The binder covered a surface of the target formed by a short, glycine-containing loop and the helix that follows it near the C-terminus. The target was a Roadblock/LAMTOR2 domain-containing protein from Chloroflexota, and the binder was a 77-residue minibinder. All structures and binding effects described here were computed, and none was measured.

Target sequence: MGMKDILASAIENVPGVKLAGVVGTDGLGVEMLLNDVDANFSKDVAEVELGGLAAAAAGAASRLKAGQVRDVAVETDNATYLASQIIPGYFAVLAVNGGGNLGRARFALKQLVVKLQDTL

Starting binder sequence: SQILYLDIEAPLGKKVKVTAEAYDEKSRRLVEVEVEADVKTKDNVTVKLPGFSVEILEKEVDDNNNIYIYAKATKLN

The starting design could not be placed on the target with confidence. Each round edited the current lead, meaning the best binder up to that point, and was compared with it.

## Round 1: D7L/E60V

The paired edit D7L/E60V was expected to help, and the variant became the current lead. A defined complex emerged, with L7 on binder strand 1 lying against target R106 and F107, and V60 on strand 5 against target F107, Q111 and V114. Replacing two carboxylates with nonpolar side chains plausibly made it easier to bury F107, although neither edit was tested alone.

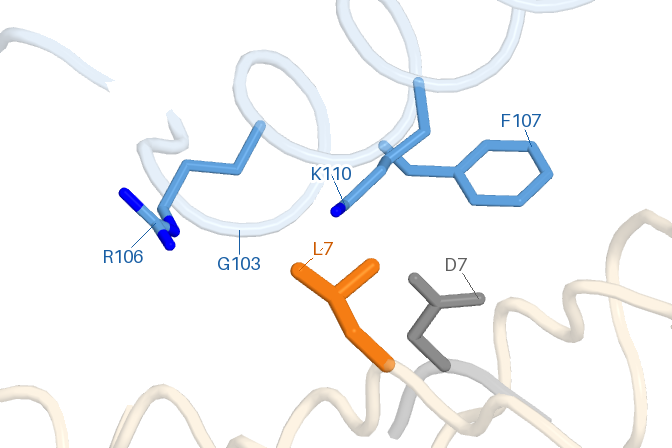
D7L near target G103, R106, F107 and K110, with the old side chain in gray, the new one in orange and target residues in blue. Each close-up shows one of several predicted models, with close polar atoms joined by dashes; some don't hold up in repeat predictions, and the text doesn't count them.

## Round 2: L7H/L30Y

L7H/L30Y came out far behind in the prediction and was discarded. Binder L7 had rested on target R106 and F107, and L30 on strand 3 had grazed R106, but the variant had no reliable placement. The more polar histidine may have suited F107 poorly, though the tyrosine could also have been responsible.

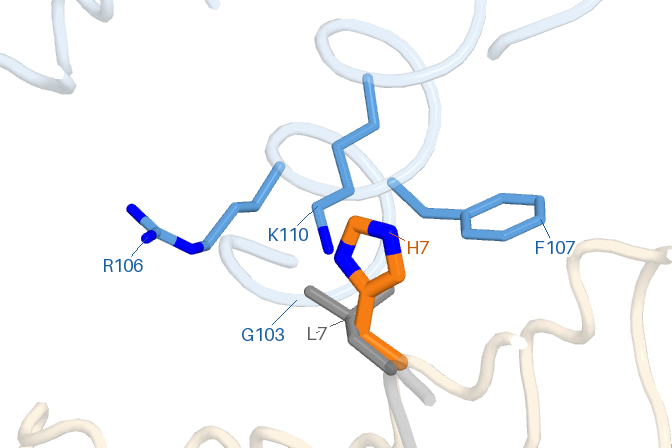
L7H beside target G103, R106, F107 and K110.

## Round 3: Y70L

Y70L, on strand 6, was strongly favored by the calculation and was carried forward. The tyrosine had contacted target G103, R104 and F107 and hydrogen-bonded to the R104 backbone. Leucine kept only the packing against R104 and F107, and binder E58 lost its salt bridge to R104. In exchange, binder Y5 reached target N101 and R104, and binder Y23 reached N101. The smaller side chain may have let the neighboring strands settle closer to the target loop.

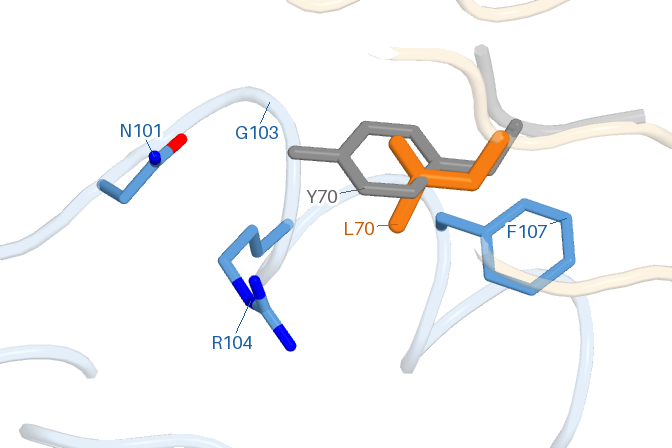
Y70L with target N101, G103, R104 and F107.

## Round 4: Y68K

The predicted effect of Y68K was strongly negative, so the tyrosine stayed. From strand 6, binder Y68 had lain against target K110, and with lysine there the model no longer settled on a complex. Setting one positive charge beside another was a likely cause.

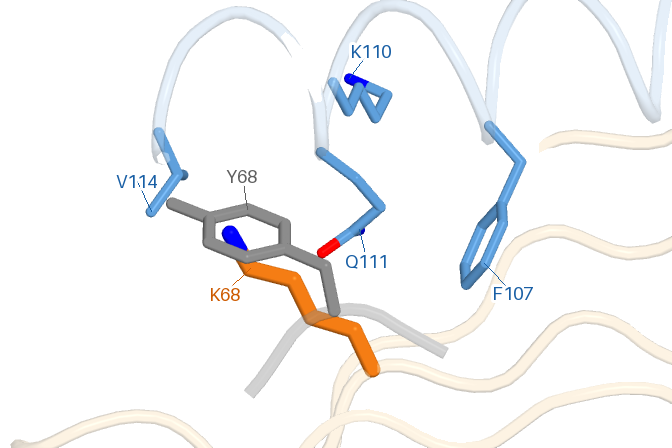
Y68K alongside target F107, K110, Q111 and V114.

## Round 5: L7D/L70Y

With L7D/L70Y, which restored two starting residues, the design was much less likely to bind, by the model, and was dropped. Binder D7 only brushed target F107, whereas leucine had covered G103, R106 and F107. Y70 regained target G103 and the salt bridge from binder E58 to R104 returned, but binder Y5, Y23 and D62 lost contact with target R104, N101 and V114, respectively. This largely undid the rearrangement of round 3 while also removing nonpolar cover from F107.

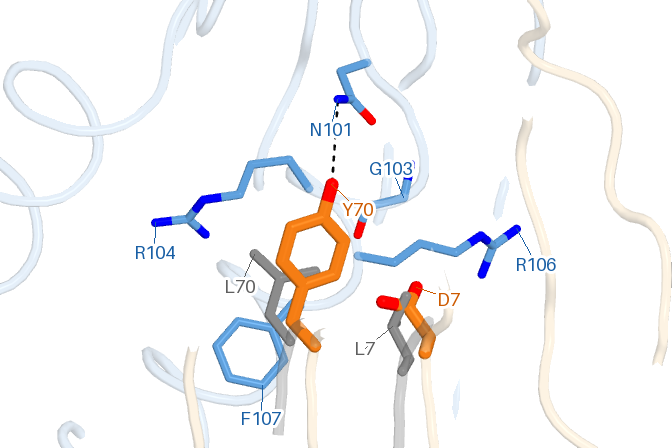
L70Y and L7D near target N101, G103, R104, R106 and F107.

## Round 6: E21D

E21D, on strand 2, came out ahead in the prediction and joined the current lead. Both acids formed a salt bridge with target R106, but aspartate also packed against that arginine. Being one methylene shorter, it may have held the charge pair more compactly and with less side-chain flexibility to give up.

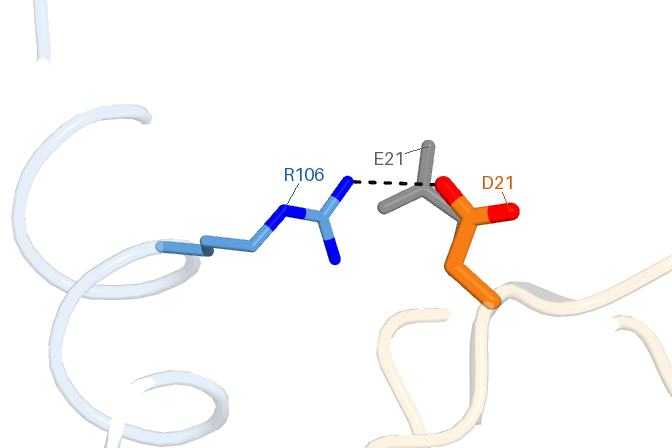
E21D next to target R106.

## Round 7: Y68L

Y68L was expected to hurt considerably and was not kept. Tyrosine had spanned target K110 and V114, while leucine met F107 and K110. Binder L7 gained K110, but binder Y5 parted from target R104, V60 parted from F107, and E58 lost its hydrogen bond to Q111. Hydrophobic character alone was apparently insufficient at position 68, perhaps because side-chain shape affected how the whole sheet sat on the helix.

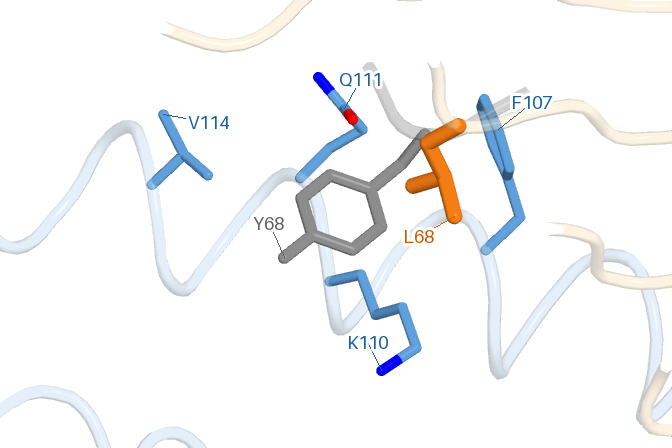
Y68L with target F107, K110, Q111 and V114.

## Round 8: L7D/V60E

The calculation strongly disfavored L7D/V60E, and the current lead stood. Binder L7 had covered target R106 and F107, and V60 had covered F107, Q111 and V114. With both acids back, the binding arrangement became uncertain, as it had been at the start. The gains at positions 21 and 70 evidently could not make up for charged groups flanking the target's phenyl ring.

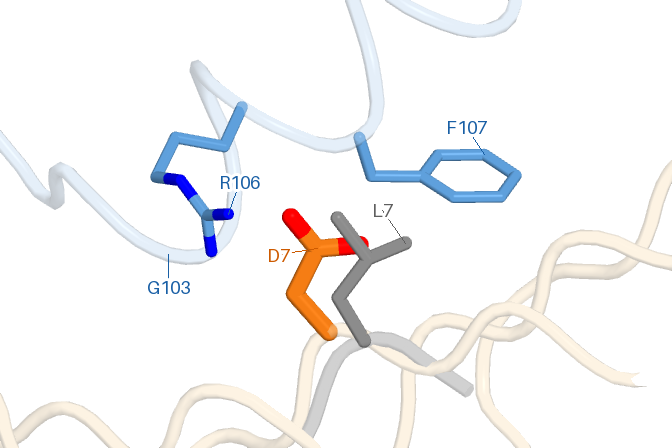
L7D near target G103, R106 and F107, with the variant superimposed on the earlier design's pose.

## Round 9: L70R

L70R had a large negative predicted effect and was rejected. Leucine had nestled against target R104 and F107, whereas the arginine variant could not be positioned reliably. A long cationic side chain probably both repelled R104 and crowded a site where leucine had already done better than the larger tyrosine.

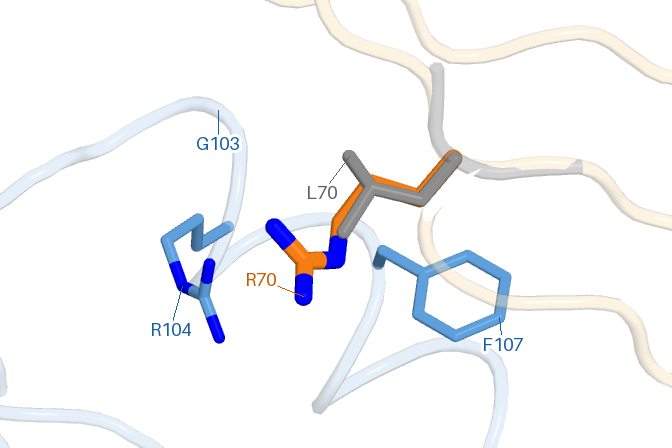
L70R near target G103, R104 and F107, with the variant overlaid on the earlier design's pose.

## Round 10: L57I

L57I, on strand 5, came out behind in the prediction, and leucine was retained. Binder L57 had made glancing contact with target R104, and isoleucine made no consistent contact with the target. Moving the branch point closer to the backbone may have altered local packing, but so marginal a contact offered only a weak explanation.

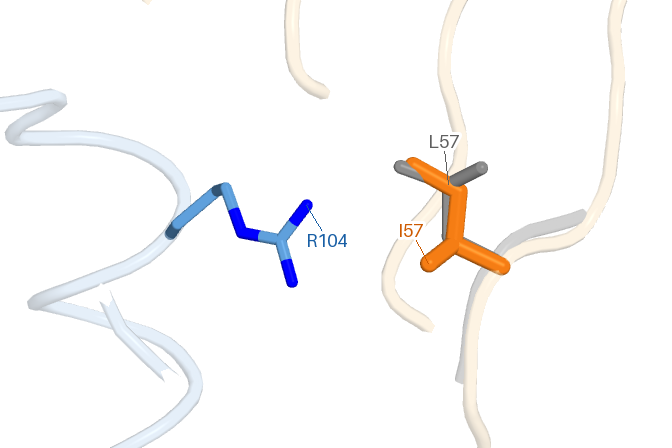
L57I beside target R104.

## Round 11: V61L

By the model, V61L made the design much less likely to bind, and it was set aside. Either residue at this strand 5 position only skimmed target V114. Elsewhere, binder D21 stopped packing against target R106. These small contact changes did not account for the size of the drop.

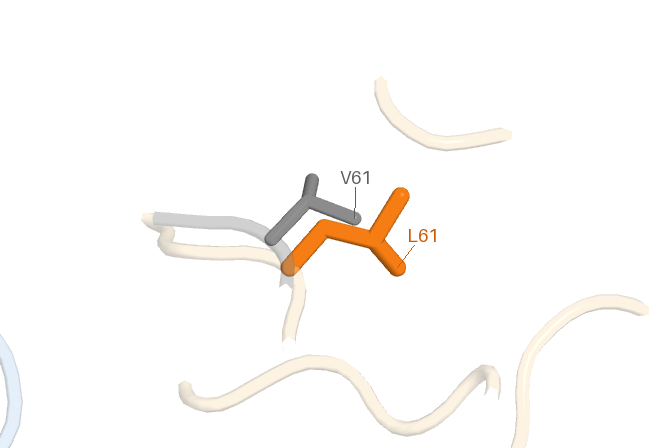
V61L, with no target residue near enough to be drawn.

## Round 12: D21E/Y68I

D21E/Y68I came out about level in the prediction, leaving the current lead in place. Binder E21 kept the salt bridge to target R106 without the extra packing, and I68 touched target F107 and K110 instead of K110 and V114. Binder L7 gained contact with K110 and binder E9 formed a salt bridge to it, while E58 lost its hydrogen bond to target Q111. The new charge pair might explain why this variant fared better than Y68L, but the two edits were not separated.

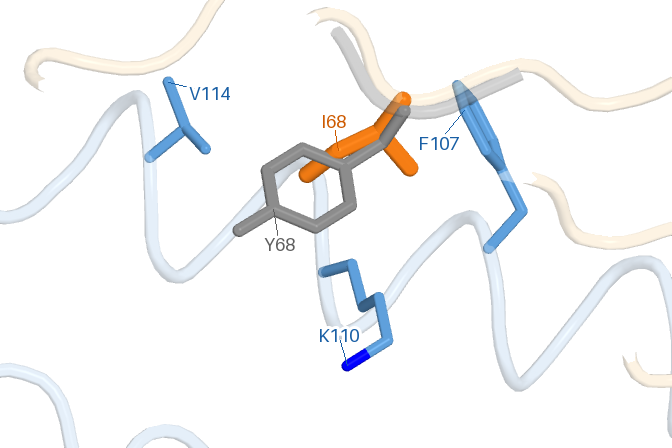
Y68I with target F107, K110 and V114.

## Round 13: L30F

The predicted effect of L30F was positive, and the edit was adopted. Leucine had reached only target R106, whereas phenylalanine extended across L102, G103 and R106 at the start of the helix. Glycine has no side chain, so it plausibly left room for a broad ring to lie close. This appeared to outweigh the lost contact between binder V60 and target F107.

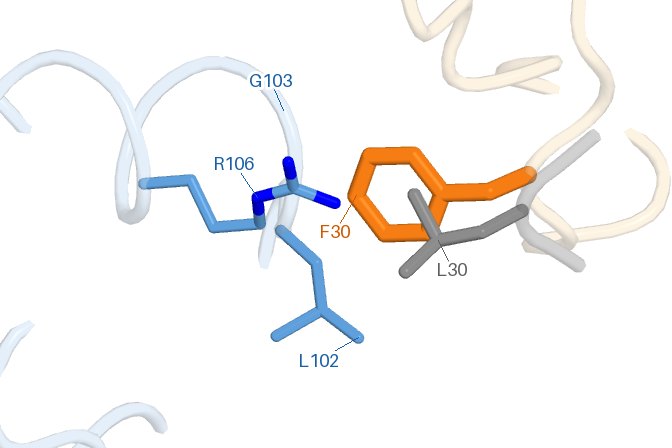
L30F alongside target L102, G103 and R106.

## Round 14: L7D/L70Y

L7D/L70Y, applied to the updated lead, was heavily disfavored by the calculation and was discarded. Binder D7 left target R106, contacted F107 and formed a salt bridge with K110. Y70, where leucine had touched only F107, added packing with target G103 and R104 and hydrogen bonds to N101 and the R104 backbone. Salt bridges also appeared from binder R28 to target E75 and from binder E58 to target R104.

Against this, binder Y5 lost target R104, V60 lost V114, and E58 lost its bond to Q111. The added polar interactions may not have repaid the cost of removing water from those groups and disturbing the packing.

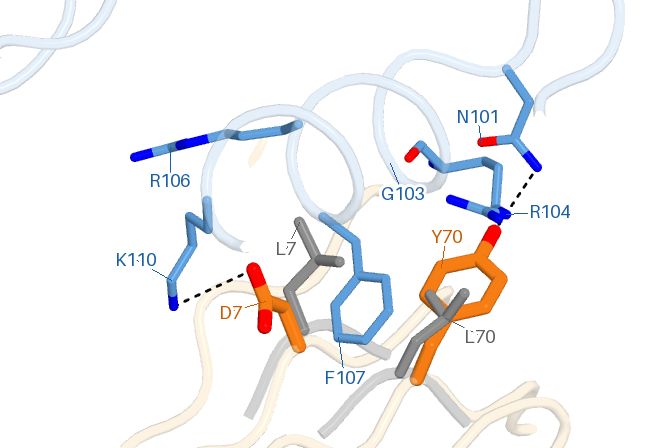
L70Y and L7D among target N101, G103, R104, R106, F107 and K110.

## Round 15: Y23R/E58L

Y23R/E58L fell far behind in the prediction and was not pursued. Binder Y23, on strand 2, had covered target N101, L102 and G103 and hydrogen-bonded to the G100 backbone. E58, on strand 5, had rested on target F107 and bonded to Q111. The variant gave no dependable complex, which could have reflected the loss of the ring, the loss of the acid near a basic helix, or both.

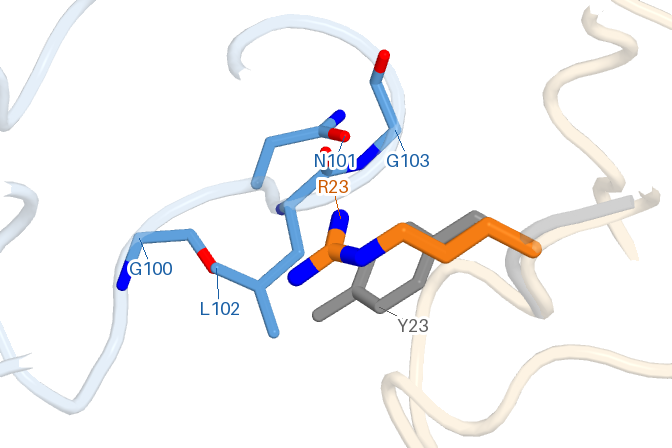
Y23R near target G100, N101, L102 and G103, with the variant placed on the earlier design's pose.

## Round 16: Y23W/S53E

Y23W/S53E made the design more likely to bind, by the model, and both edits were carried forward. Binder W23 covered target N101, L102 and G103 as tyrosine had, but without the hydrogen bond to G100. Position 53, on strand 5, had no persistent target contact before or after. The larger ring may have covered the loop better, or the added negative charge may have complemented the basic helix from a distance.

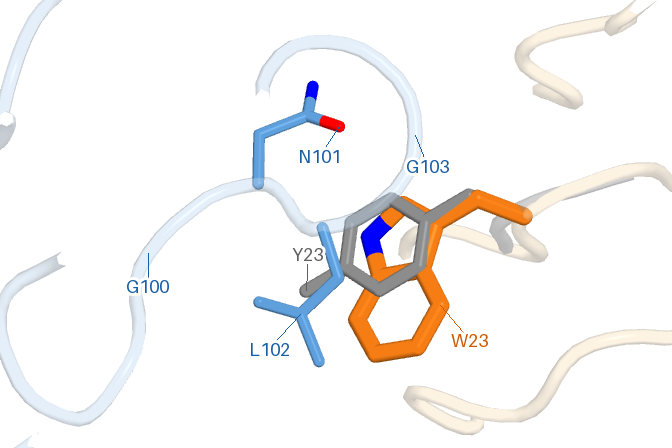
Y23W with target G100, N101, L102 and G103.

## Round 17: W23Y/F30I

W23Y/F30I was expected to hurt, so the current lead was unchanged. Binder Y23 touched the same target residues as tryptophan, but I30 retained only R106, giving up L102 and G103. Binder R28 lost a backbone hydrogen bond to target G99 and gained one to G98, and V60 regained target F107. The reduced reach at position 30 was a plausible cause, although a contribution from position 23 could not be excluded.

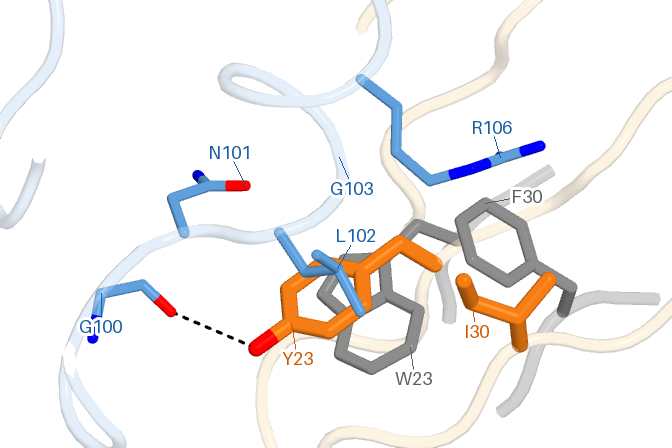
W23Y and F30I near target G100, N101, L102, G103 and R106.

## Round 18: F30N

F30N was strongly disfavored by the calculation, and phenylalanine remained. Asparagine hydrogen-bonded to the backbone of target G100 and L102 and still touched L102, but left G103 and R106. Binder L7, W23 and V60 gained target G103, G100 and F107, respectively, while W23 lost L102 and binder Y5 lost N101 and R104. The new hydrogen bonds seemed a poor substitute for the ring's broad nonpolar surface.

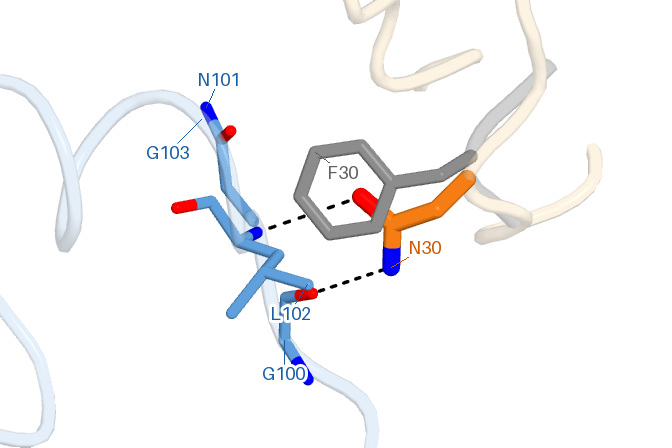
F30N near target G100, N101, L102 and G103, with the old binder superimposed on the new pose.

## The final design and the target's preferences

The best design was the one from round 16, carrying D7L/E21D/Y23W/L30F/S53E/E60V/Y70L. It came out far ahead of the start in the prediction, and its interface was modelled with confidence.

Final binder sequence: SQILYLLIEAPLGKKVKVTADAWDEKSRRFVEVEVEADVKTKDNVTVKLPGFEVEILEKVVDDNNNIYILAKATKLN

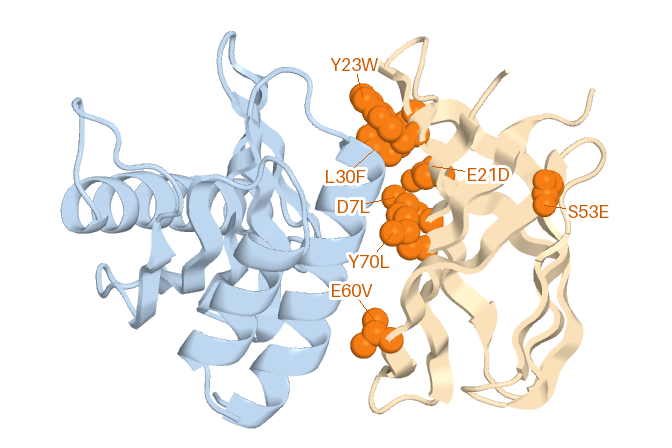
The final complex, with the target in pale blue, the binder in pale orange and side chains that differ from the start as orange spheres.

The predictions favored a binder with compact nonpolar side chains along the target helix: L7 and L70 around target F107, and V60 against Q111 and V114. At the loop and first helical turn they favored aromatic rings, with binder W23 and F30 over target L102 and G103, and Y5 against N101 and R104. Around this core, binder D21 paired with target R106, E58 hydrogen-bonded to Q111, and R28 bonded to the backbone of G99 and G100. Tyrosine suited binder position 68, against target K110 and V114, although isoleucine was tolerated together with D21E.

The calculation disfavored positive charge at binder positions 68 and 70, acids at 7 and 60 together, tyrosine at 70, leucine at 68 and a small polar residue at 30. Even conservative replacements of binder L57 and V61 were predicted to hurt. Extra hydrogen bonds and salt bridges were generally not expected to help when they came at the expense of well-fitted nonpolar packing.